# Design review: a nanobody against a bacterial DUF4911 protein

## The starting design

The target was a bacterial DUF4911 domain-containing protein.

Target sequence: MPINETKIYHIKVIRNDISYLRWTIESYDGMAVVSTLDPKAALLEIKVAAGCENIFINLIRSLIQHEHIQIDLGCNIL

Starting nanobody (VHH): EVQLVESGGGTVQPGGSLRLSCEVSGTGFIILQLGWDRQAPGKQRELVATIDNDGDTDYADSVKGRFAISRDKDKNTVYLEMNNLKPEDTAVYYCDVFVAYRRTGRLRPSWGQGTQVTVSS

Folding the sequences together gives this model.
């Protein structure tokens, strides 16, 4: 089952960026599902399909680097 | 803070090989992904290869089959084996790390100073 395991990320963004981030992530067919856990704190849960983690990380890097979106990992960072 | 030291660049003839190395050091962060970018004169920086913590790799189409990225699991060192080099591969190659800072969770890419690779006859 490890190769089919969904990976879950909790991220925080600036509130005004929630819609754009969700739309952008979900435009990648089958890569991930985005849920808003706390709209006031702009805390999102992202369930990334098995095998899509590298694609997801590359997207997050591009959003930070090229679109200047501030993104933090949420609670329970190791 | 993140510190990156690249080495292994140089000049080779077409068809030649080089091995780049990068040592990542510092405290207060976790590494999510390591990689190599390159920038040729007058061109935008492009992602060449990445490797994540599970060892999964990804490559630009232009280097697939010729370049191989790897990491030393005991050290935060990433390598790029470059084979069958072409004049189009001439660029400054940057070590690339994507981290999350432990205190804030902030996600940030960081790059080294770069190492020149020149492929010419």
């Amino acid at each position: 089952m490890p190769i089919n395991e969904t990976k879950i990320y909790h991220i925080k963004v600036i509130r005004n960026d929630i819609s754009y981030l969700r739309w952008t992530i979900e435009s990648y067919d089958g890569m991930a599902v985005v849920s808003t856990l706390d709209p006031k704190a702009a805390l999102l849960e992202i369930k990334v399909a098995a095998g899509c983690e590298n694609i997801f990380i590359n997207l997050i890097r591009s959003l930070i680097q090229h679109e200047h979106i501030q993104i933090d990992l949420g609670c329970n960072i190791l | 803070e993140v510190q990156l030291v690249e080495s292994g660049g140089g000049t080779v003839q077409p068809g030649g090989s080089l091995r780049l190395s990068c040592e990542v050091s510092g405290t207060g962060f976790i590494i999510l992904q390591l990689g190599w970018d390159r920038q040729a004169p007058g061109k935008q920086r492009e992602l060449v290869a990445t490797i994540d913590n599970d060892g999964d790799t990804d490559y630009a189409d232009s280097v697939k089959g010729r370049f191989a990225i790897s990491r030393d699991k005991d050290k935060n060192t990433v390598y790029l084996e470059m084979n069958n080099l072409k004049p189009e591969d001439t660029a400054v190659y940057y070590c690339d790390v994507f981290v999350a800072y432990r205190r804030t969770g902030r996600l940030r890419p960081s790059w080294g100073q770069g190492t020149q690779v020149t492929v010419s006859s």

Residues are numbered sequentially along each chain, not by an antibody scheme. Every structure and outcome here was computed, and none was measured in an assay.

The binder sat against a helical stretch of the target and the loop after it. Binder Gln33 in CDR1 hydrogen-bonded to target Asn54, Asn58 and Arg61, while CDR2 lay near target Glu53. In CDR3, Asp96 paired with target Arg61, and Phe98 rested on target Ile57, Ile60, Arg61 and Ile64. Binder residues 105 to 107 ran along the target loop, making backbone hydrogen bonds to its Ile71 and Leu73.

Each trial was built on, and compared with, the best design so far, called the incumbent.

## CDR2 and the target loop

Trial 1 combined T50D and R106L, and scoring placed the predicted complex far below the incumbent. Binder Thr50 had only grazed the target helix, whereas Arg106 had lain against target Gln70 and Asp72, forming a salt bridge with the latter. Leucine cannot make that bridge, but the variant could not be placed reliably, so neither mutation could be singled out.

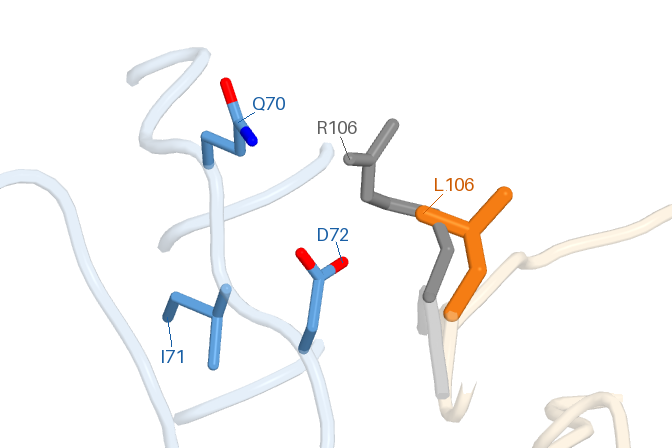
R106L beside target Gln70, Ile71 and Asp72, with the old side chain gray, the new one orange and target residues blue. The close-ups each come from a single predicted structure, whose polar contacts are dashed; the text follows the consensus of the predictions, so the two can differ.

With D56T and R106W in trial 2, recognition of the target was predicted to deteriorate. Binder Asp56 had made a backbone hydrogen bond to target Asn54. Again no dependable pose emerged, and the shared loss of binder Arg106 suggested that its charge mattered opposite target Asp72.

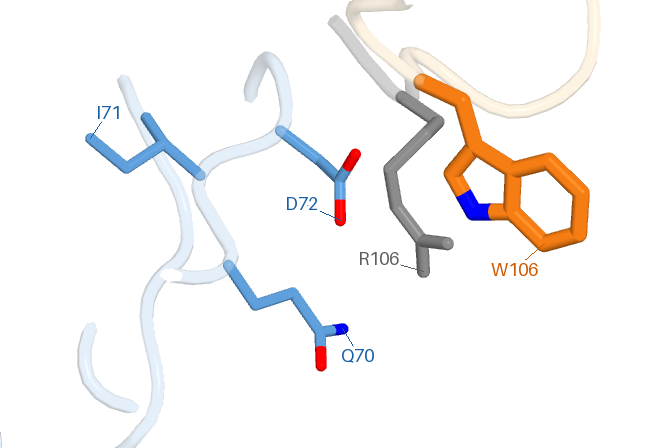
R106W near target Gln70, Ile71 and Asp72.

Under D56E and L107M in trial 3, the modelled complex held about as well as before. Binder Glu56 reached the backbone of target Gly51 instead of Asn54. Met107 kept leucine's packing on target Ile64, Ile71 and Leu73 and added Ile60 and Asp72, though the backbone bond to Ile71 disappeared. This greasy patch apparently accepted either side chain. The incumbent stayed.

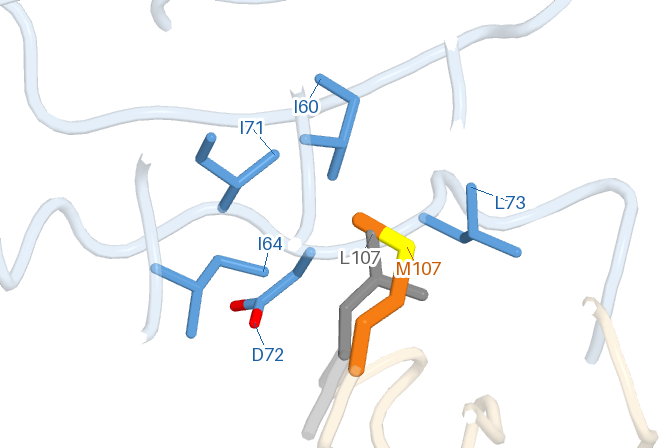
L107M among target Ile60, Ile64, Ile71, Asp72 and Leu73.

The R106G and L107K variant of trial 4 was predicted to bind far less tightly. It had no reliable pose. Glycine removed the partner for target Asp72, and lysine brought a charge to a hydrophobic patch, so either could have been responsible.

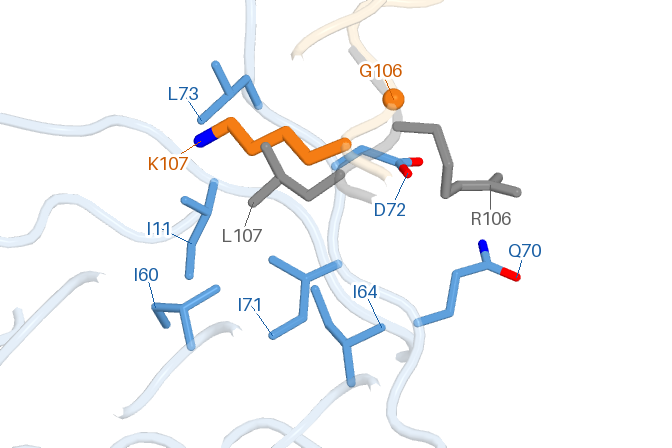
L107K and R106G laid onto the earlier pose, near target Ile64, Ile71, Asp72 and Leu73.

## CDR3 on the helix face

In trial 5, D52G and F98W weakened the computed interaction. Binder Gly52 shed a like-charge approach to target Glu53 and made a backbone hydrogen bond to target Asn54. Trp98 touched target Arg61, Ile64 and Gln65 but left Ile57 and Ile60. The pose shifted, breaking binder Asp54's salt bridge to target Lys7 and Leu107's backbone bond. The larger ring may have fitted poorly, though it was not tested alone.

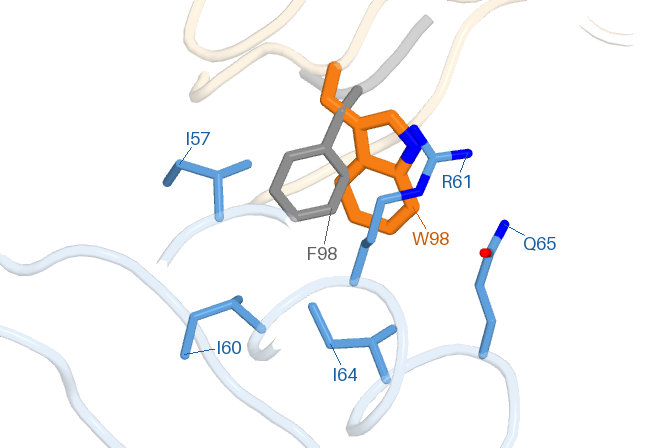
F98W against target Ile57, Ile60, Arg61, Ile64 and Gln65.

When trial 6 applied L107M and P109I, predicted binding strengthened. Binder Met107 reproduced leucine's contacts, including the backbone bond. Pro109 had merely brushed target Ile64, whereas Ile109 packed against target Arg61, Ile64 and Gln65. Since L107M had brought no gain in trial 3, this added nonpolar coverage was the likelier cause. Both mutations entered the incumbent.

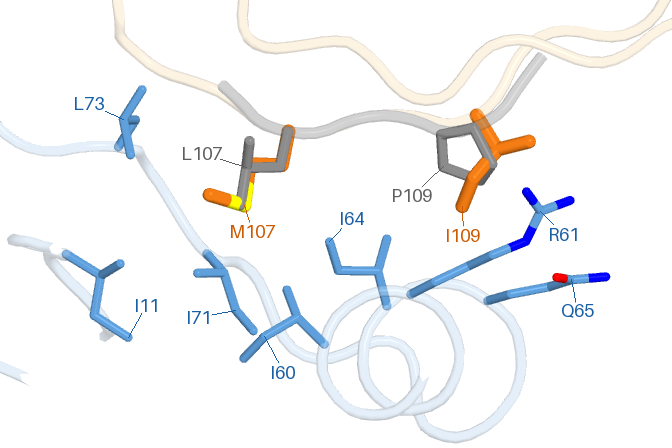
L107M and P109I near target Arg61, Ile64, Gln65, Ile71 and Leu73.

Scoring of D96W and F98E in trial 7 put the model far below the incumbent. No trustworthy pose was found. The pair removed binder Asp96's salt bridge to target Arg61 and replaced the ring that had covered the target's isoleucines with a carboxylate, which is costly to bury.

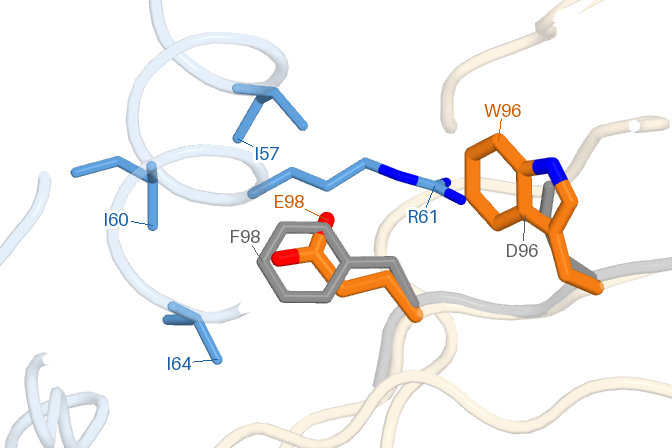
F98E and D96W laid onto the earlier pose, with target Ile57, Ile60, Arg61 and Ile64.

With D58Q and G105A in trial 8, recognition was expected to continue much as before. Binder Gln58 settled against target Asn54, which aspartate had scarcely reached. Ala105 kept the backbone bond to target Leu73 and added packing there. The extra contact brought no evident benefit, and neither mutation was retained.

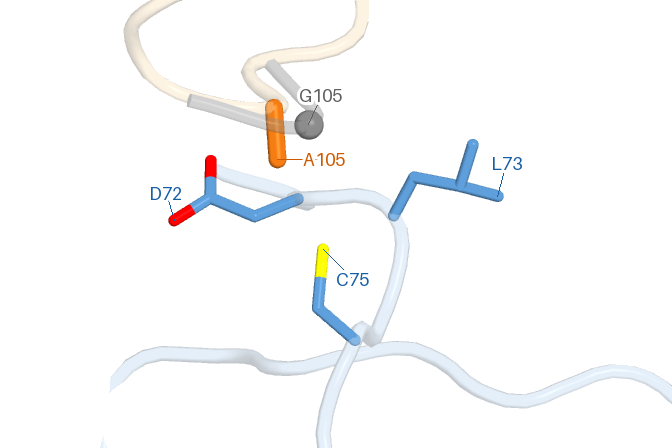
G105A beside target Asp72, Leu73 and Cys75.

Owing to D96S and F98A in trial 9, the modelled complex weakened greatly. Binder Ser96 reduced the salt bridge with target Arg61 to a hydrogen bond, and Ala98 hardly reached target Ile57 and Arg61. The binder shifted, and its Met107 lost target Ile64. A methyl group probably could not fill the space left by the phenyl ring.

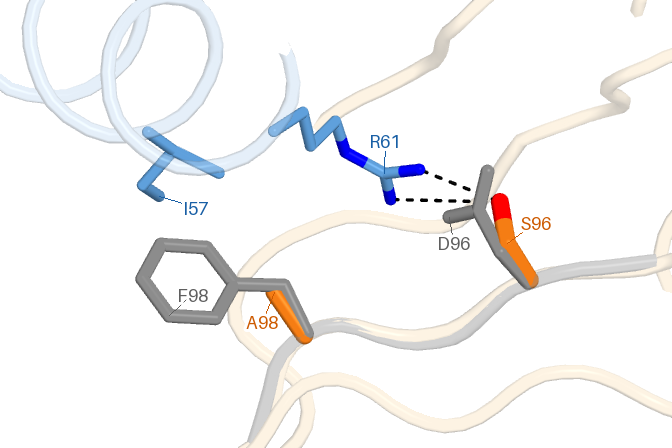
F98A and D96S with target Ile57 and Arg61, the old binder laid onto the new pose.

## The polar patch and the CDR3 flank

The Q33N and D54N variant of trial 10 was predicted to bind more tightly. In the incumbent's model, binder Gln33 had bonded to target Asn58 and Arg61; the shorter Asn33 also engaged target Asn54. At binder position 54, asparagine gave up the salt bridge to target Lys7 but turned a like-charge approach to Glu53 into a hydrogen bond. Binder Thr50 also gained bonds to target Asn54 and Asn58. Relieved repulsion and a fuller polar network were both plausible causes, and the pair was carried forward.

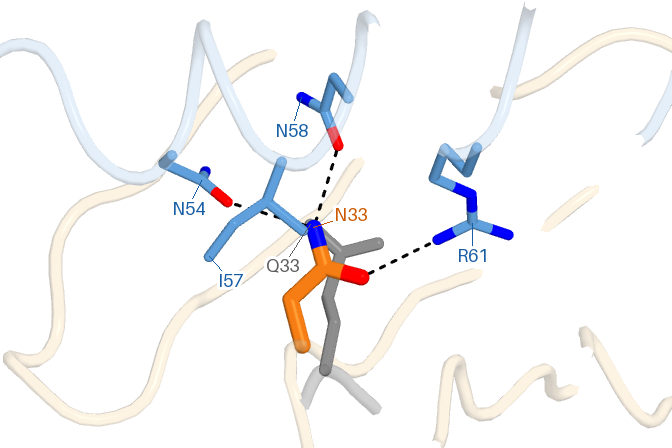
Q33N among target Asn54, Ile57, Asn58 and Arg61.

In trial 11, A100V and R108K sharply weakened the predicted interaction. Binder Val100 lay against target Leu73 just as alanine had, and neither residue at binder position 108 made a lasting contact. The contacts did not explain the drop.

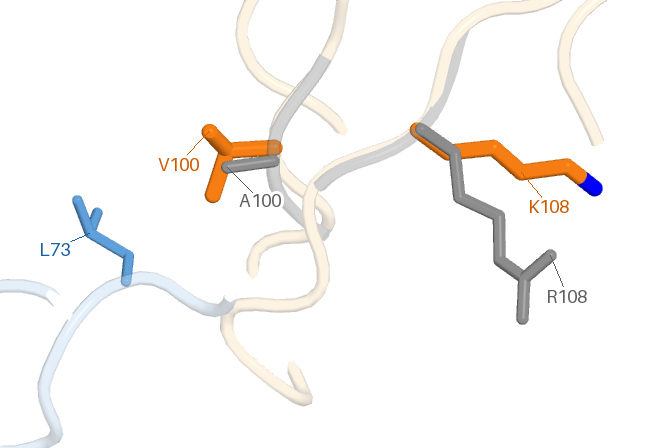
A100V and R108K, shown with target Leu73.

When trial 12 applied D58H and A100V, modelled binding weakened. Binder His58 lost aspartate's hydrogen bond to target Asn58, and binder Asn33 and Thr50 lost theirs to target Asn54. Val100 still touched target Leu73. Its presence in both losing variants suggested that a branched side chain suited this spot poorly.

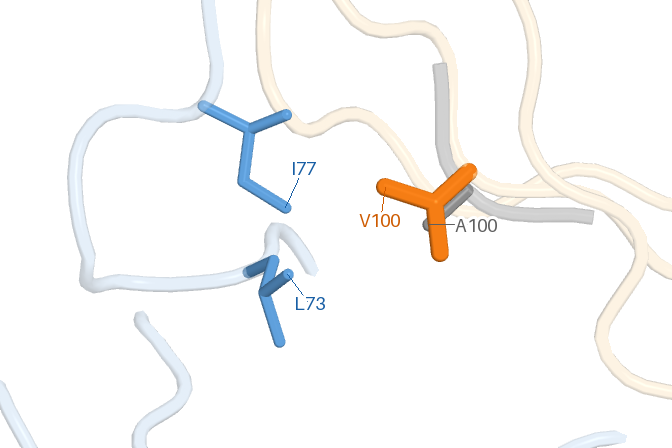
A100V near target Leu73 and Ile77.

## Around target Arg61 and Asn54

Scoring of N53T and D96S in trial 13 left the model about level with the incumbent, which stayed. Binder position 53 made no steady contact either way. Ser96 hydrogen-bonded to target Arg61, while the binder's framework Asp37 supplied a replacement salt bridge. This tolerance pointed to F98A as the main liability in trial 9.

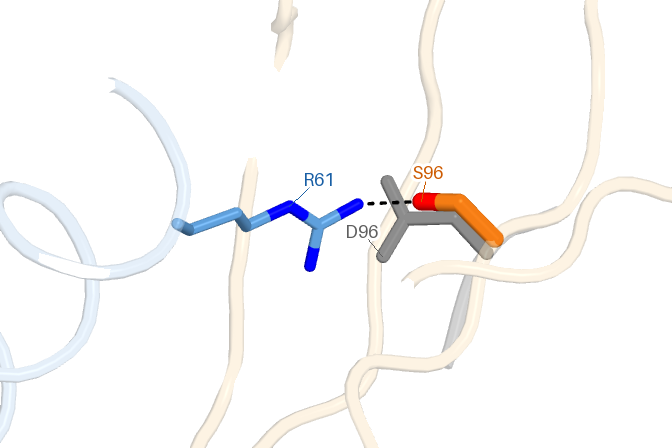
D96S beside target Arg61.

With L32F and F98D in trial 14, recognition was predicted to deteriorate severely. Binder Leu32 had made only glancing contact with target Ile57, and the variant had no reliable pose. As in trial 7, an acid had replaced binder Phe98, probably a poor match for the target's isoleucines.

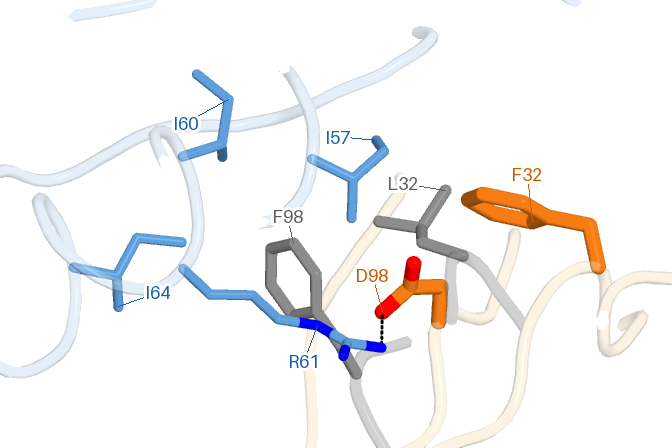
F98D and L32F with target Ile57, Ile60, Arg61 and Ile64.

Under D58H and R103S in trial 15, the computed complex stayed about as strong, and neither mutation was kept. Binder His58 again gave up the hydrogen bond to target Asn58, while binder position 103 had no stable contact before or after. That bond thus seemed dispensable, further implicating A100V in trial 12.

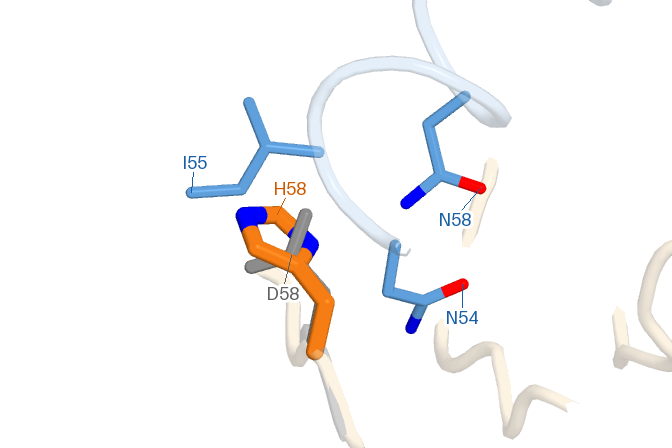
D58H near target Asn54, Ile55 and Asn58.

The D52H and D96S variant of trial 16 was predicted to bind more tightly. Binder His52 kept aspartate's packing on target Asn54, lost its bond to that residue's backbone, and removed the like charge beside target Glu53. Around target Arg61, binder Ser96 made a hydrogen bond, Asp37 formed a salt bridge and Leu47 added packing. Binder Asp56 gained a bond to target Asn54 as Asn33 and Thr50 lost theirs. Because D96S had brought no gain in trial 13, D52H was the likelier contributor, perhaps by easing repulsion. Both joined the incumbent.

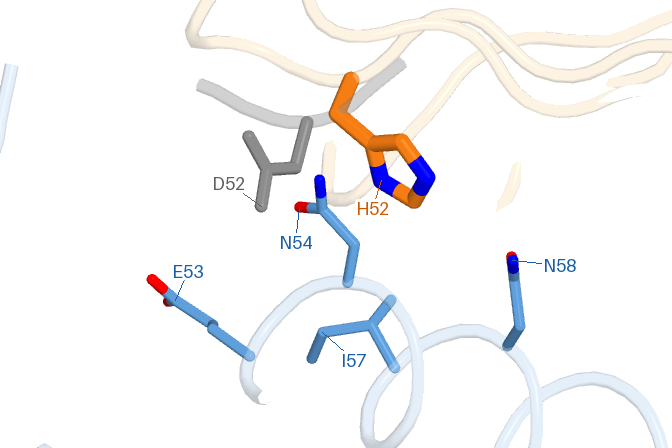
D52H beside target Glu53, Asn54, Ile57 and Asn58.

In trial 17, M107I and I109F greatly weakened the predicted interaction. Binder Met107 had covered target Ile60, Ile71 and Leu73, and Ile109 had covered target Arg61, Ile64 and Gln65. The variant could not be placed with confidence. Both replacements were hydrophobic, so shape was the probable problem: earlier branching at 107, greater bulk at 109, or both.

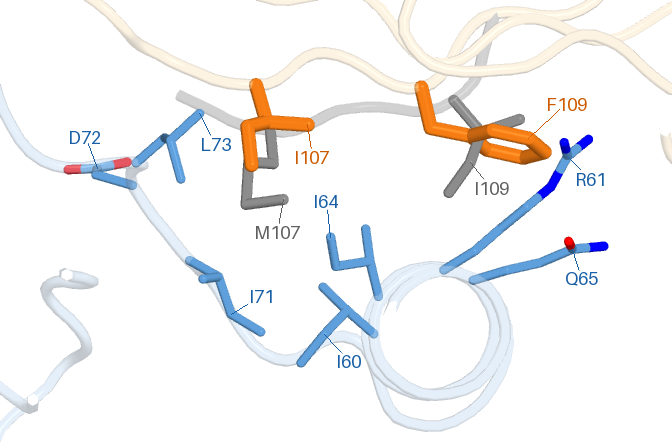
M107I and I109F laid onto the earlier pose, near target Ile60, Arg61, Ile64, Gln65, Ile71 and Leu73.

## What the target wants from a binder

The best design came from trial 16 and carried Q33N, D52H, D54N, D96S, L107M and P109I. It was predicted to bind far better than the start, with a confidently modelled interface.

Final sequence: EVQLVESGGGTVQPGGSLRLSCEVSGTGFIILNLGWDRQAPGKQRELVATIHNNGDTDYADSVKGRFAISRDKDKNTVYLEMNNLKPEDTAVYYCSVFVAYRRTGRMRISWGQGTQVTVSS

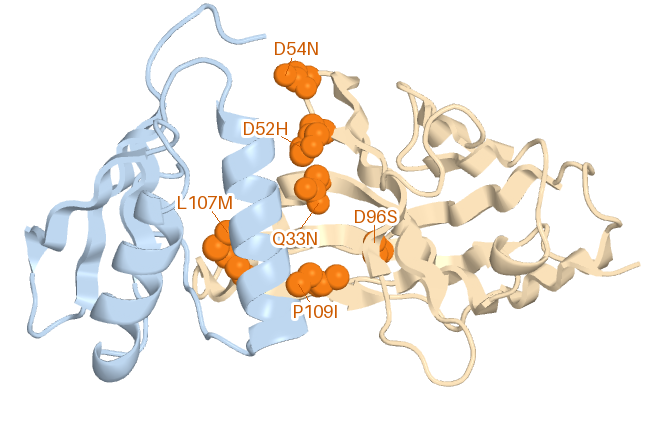
The whole final complex, with the target pale blue, the binder pale orange and side chains that differ from the start as orange spheres.

The predictions favored closely fitted hydrophobic cover over target Ile57, Ile60, Ile64, Ile71 and Leu73: phenylalanine at binder position 98, methionine or leucine at 107, isoleucine at 109 and a small alanine at 100. Along the target loop, they favored binder Arg106 opposite Asp72, flanked by backbone hydrogen bonds from positions 105 and 107.

On the polar side, they favored hydrogen-bonding partners for target Asn58 and Arg61, such as binder Asn33, and non-acidic residues at binder positions 52 and 54 near target Glu53. Serine sufficed at binder position 96, with Asp37 pairing with target Arg61.

Designs fared worse in the predictions when they replaced binder Phe98 or Arg106, or carried Val100, Lys107, or Ile107 with Phe109. Because every trial changed two residues, these remain inferences about the individual positions.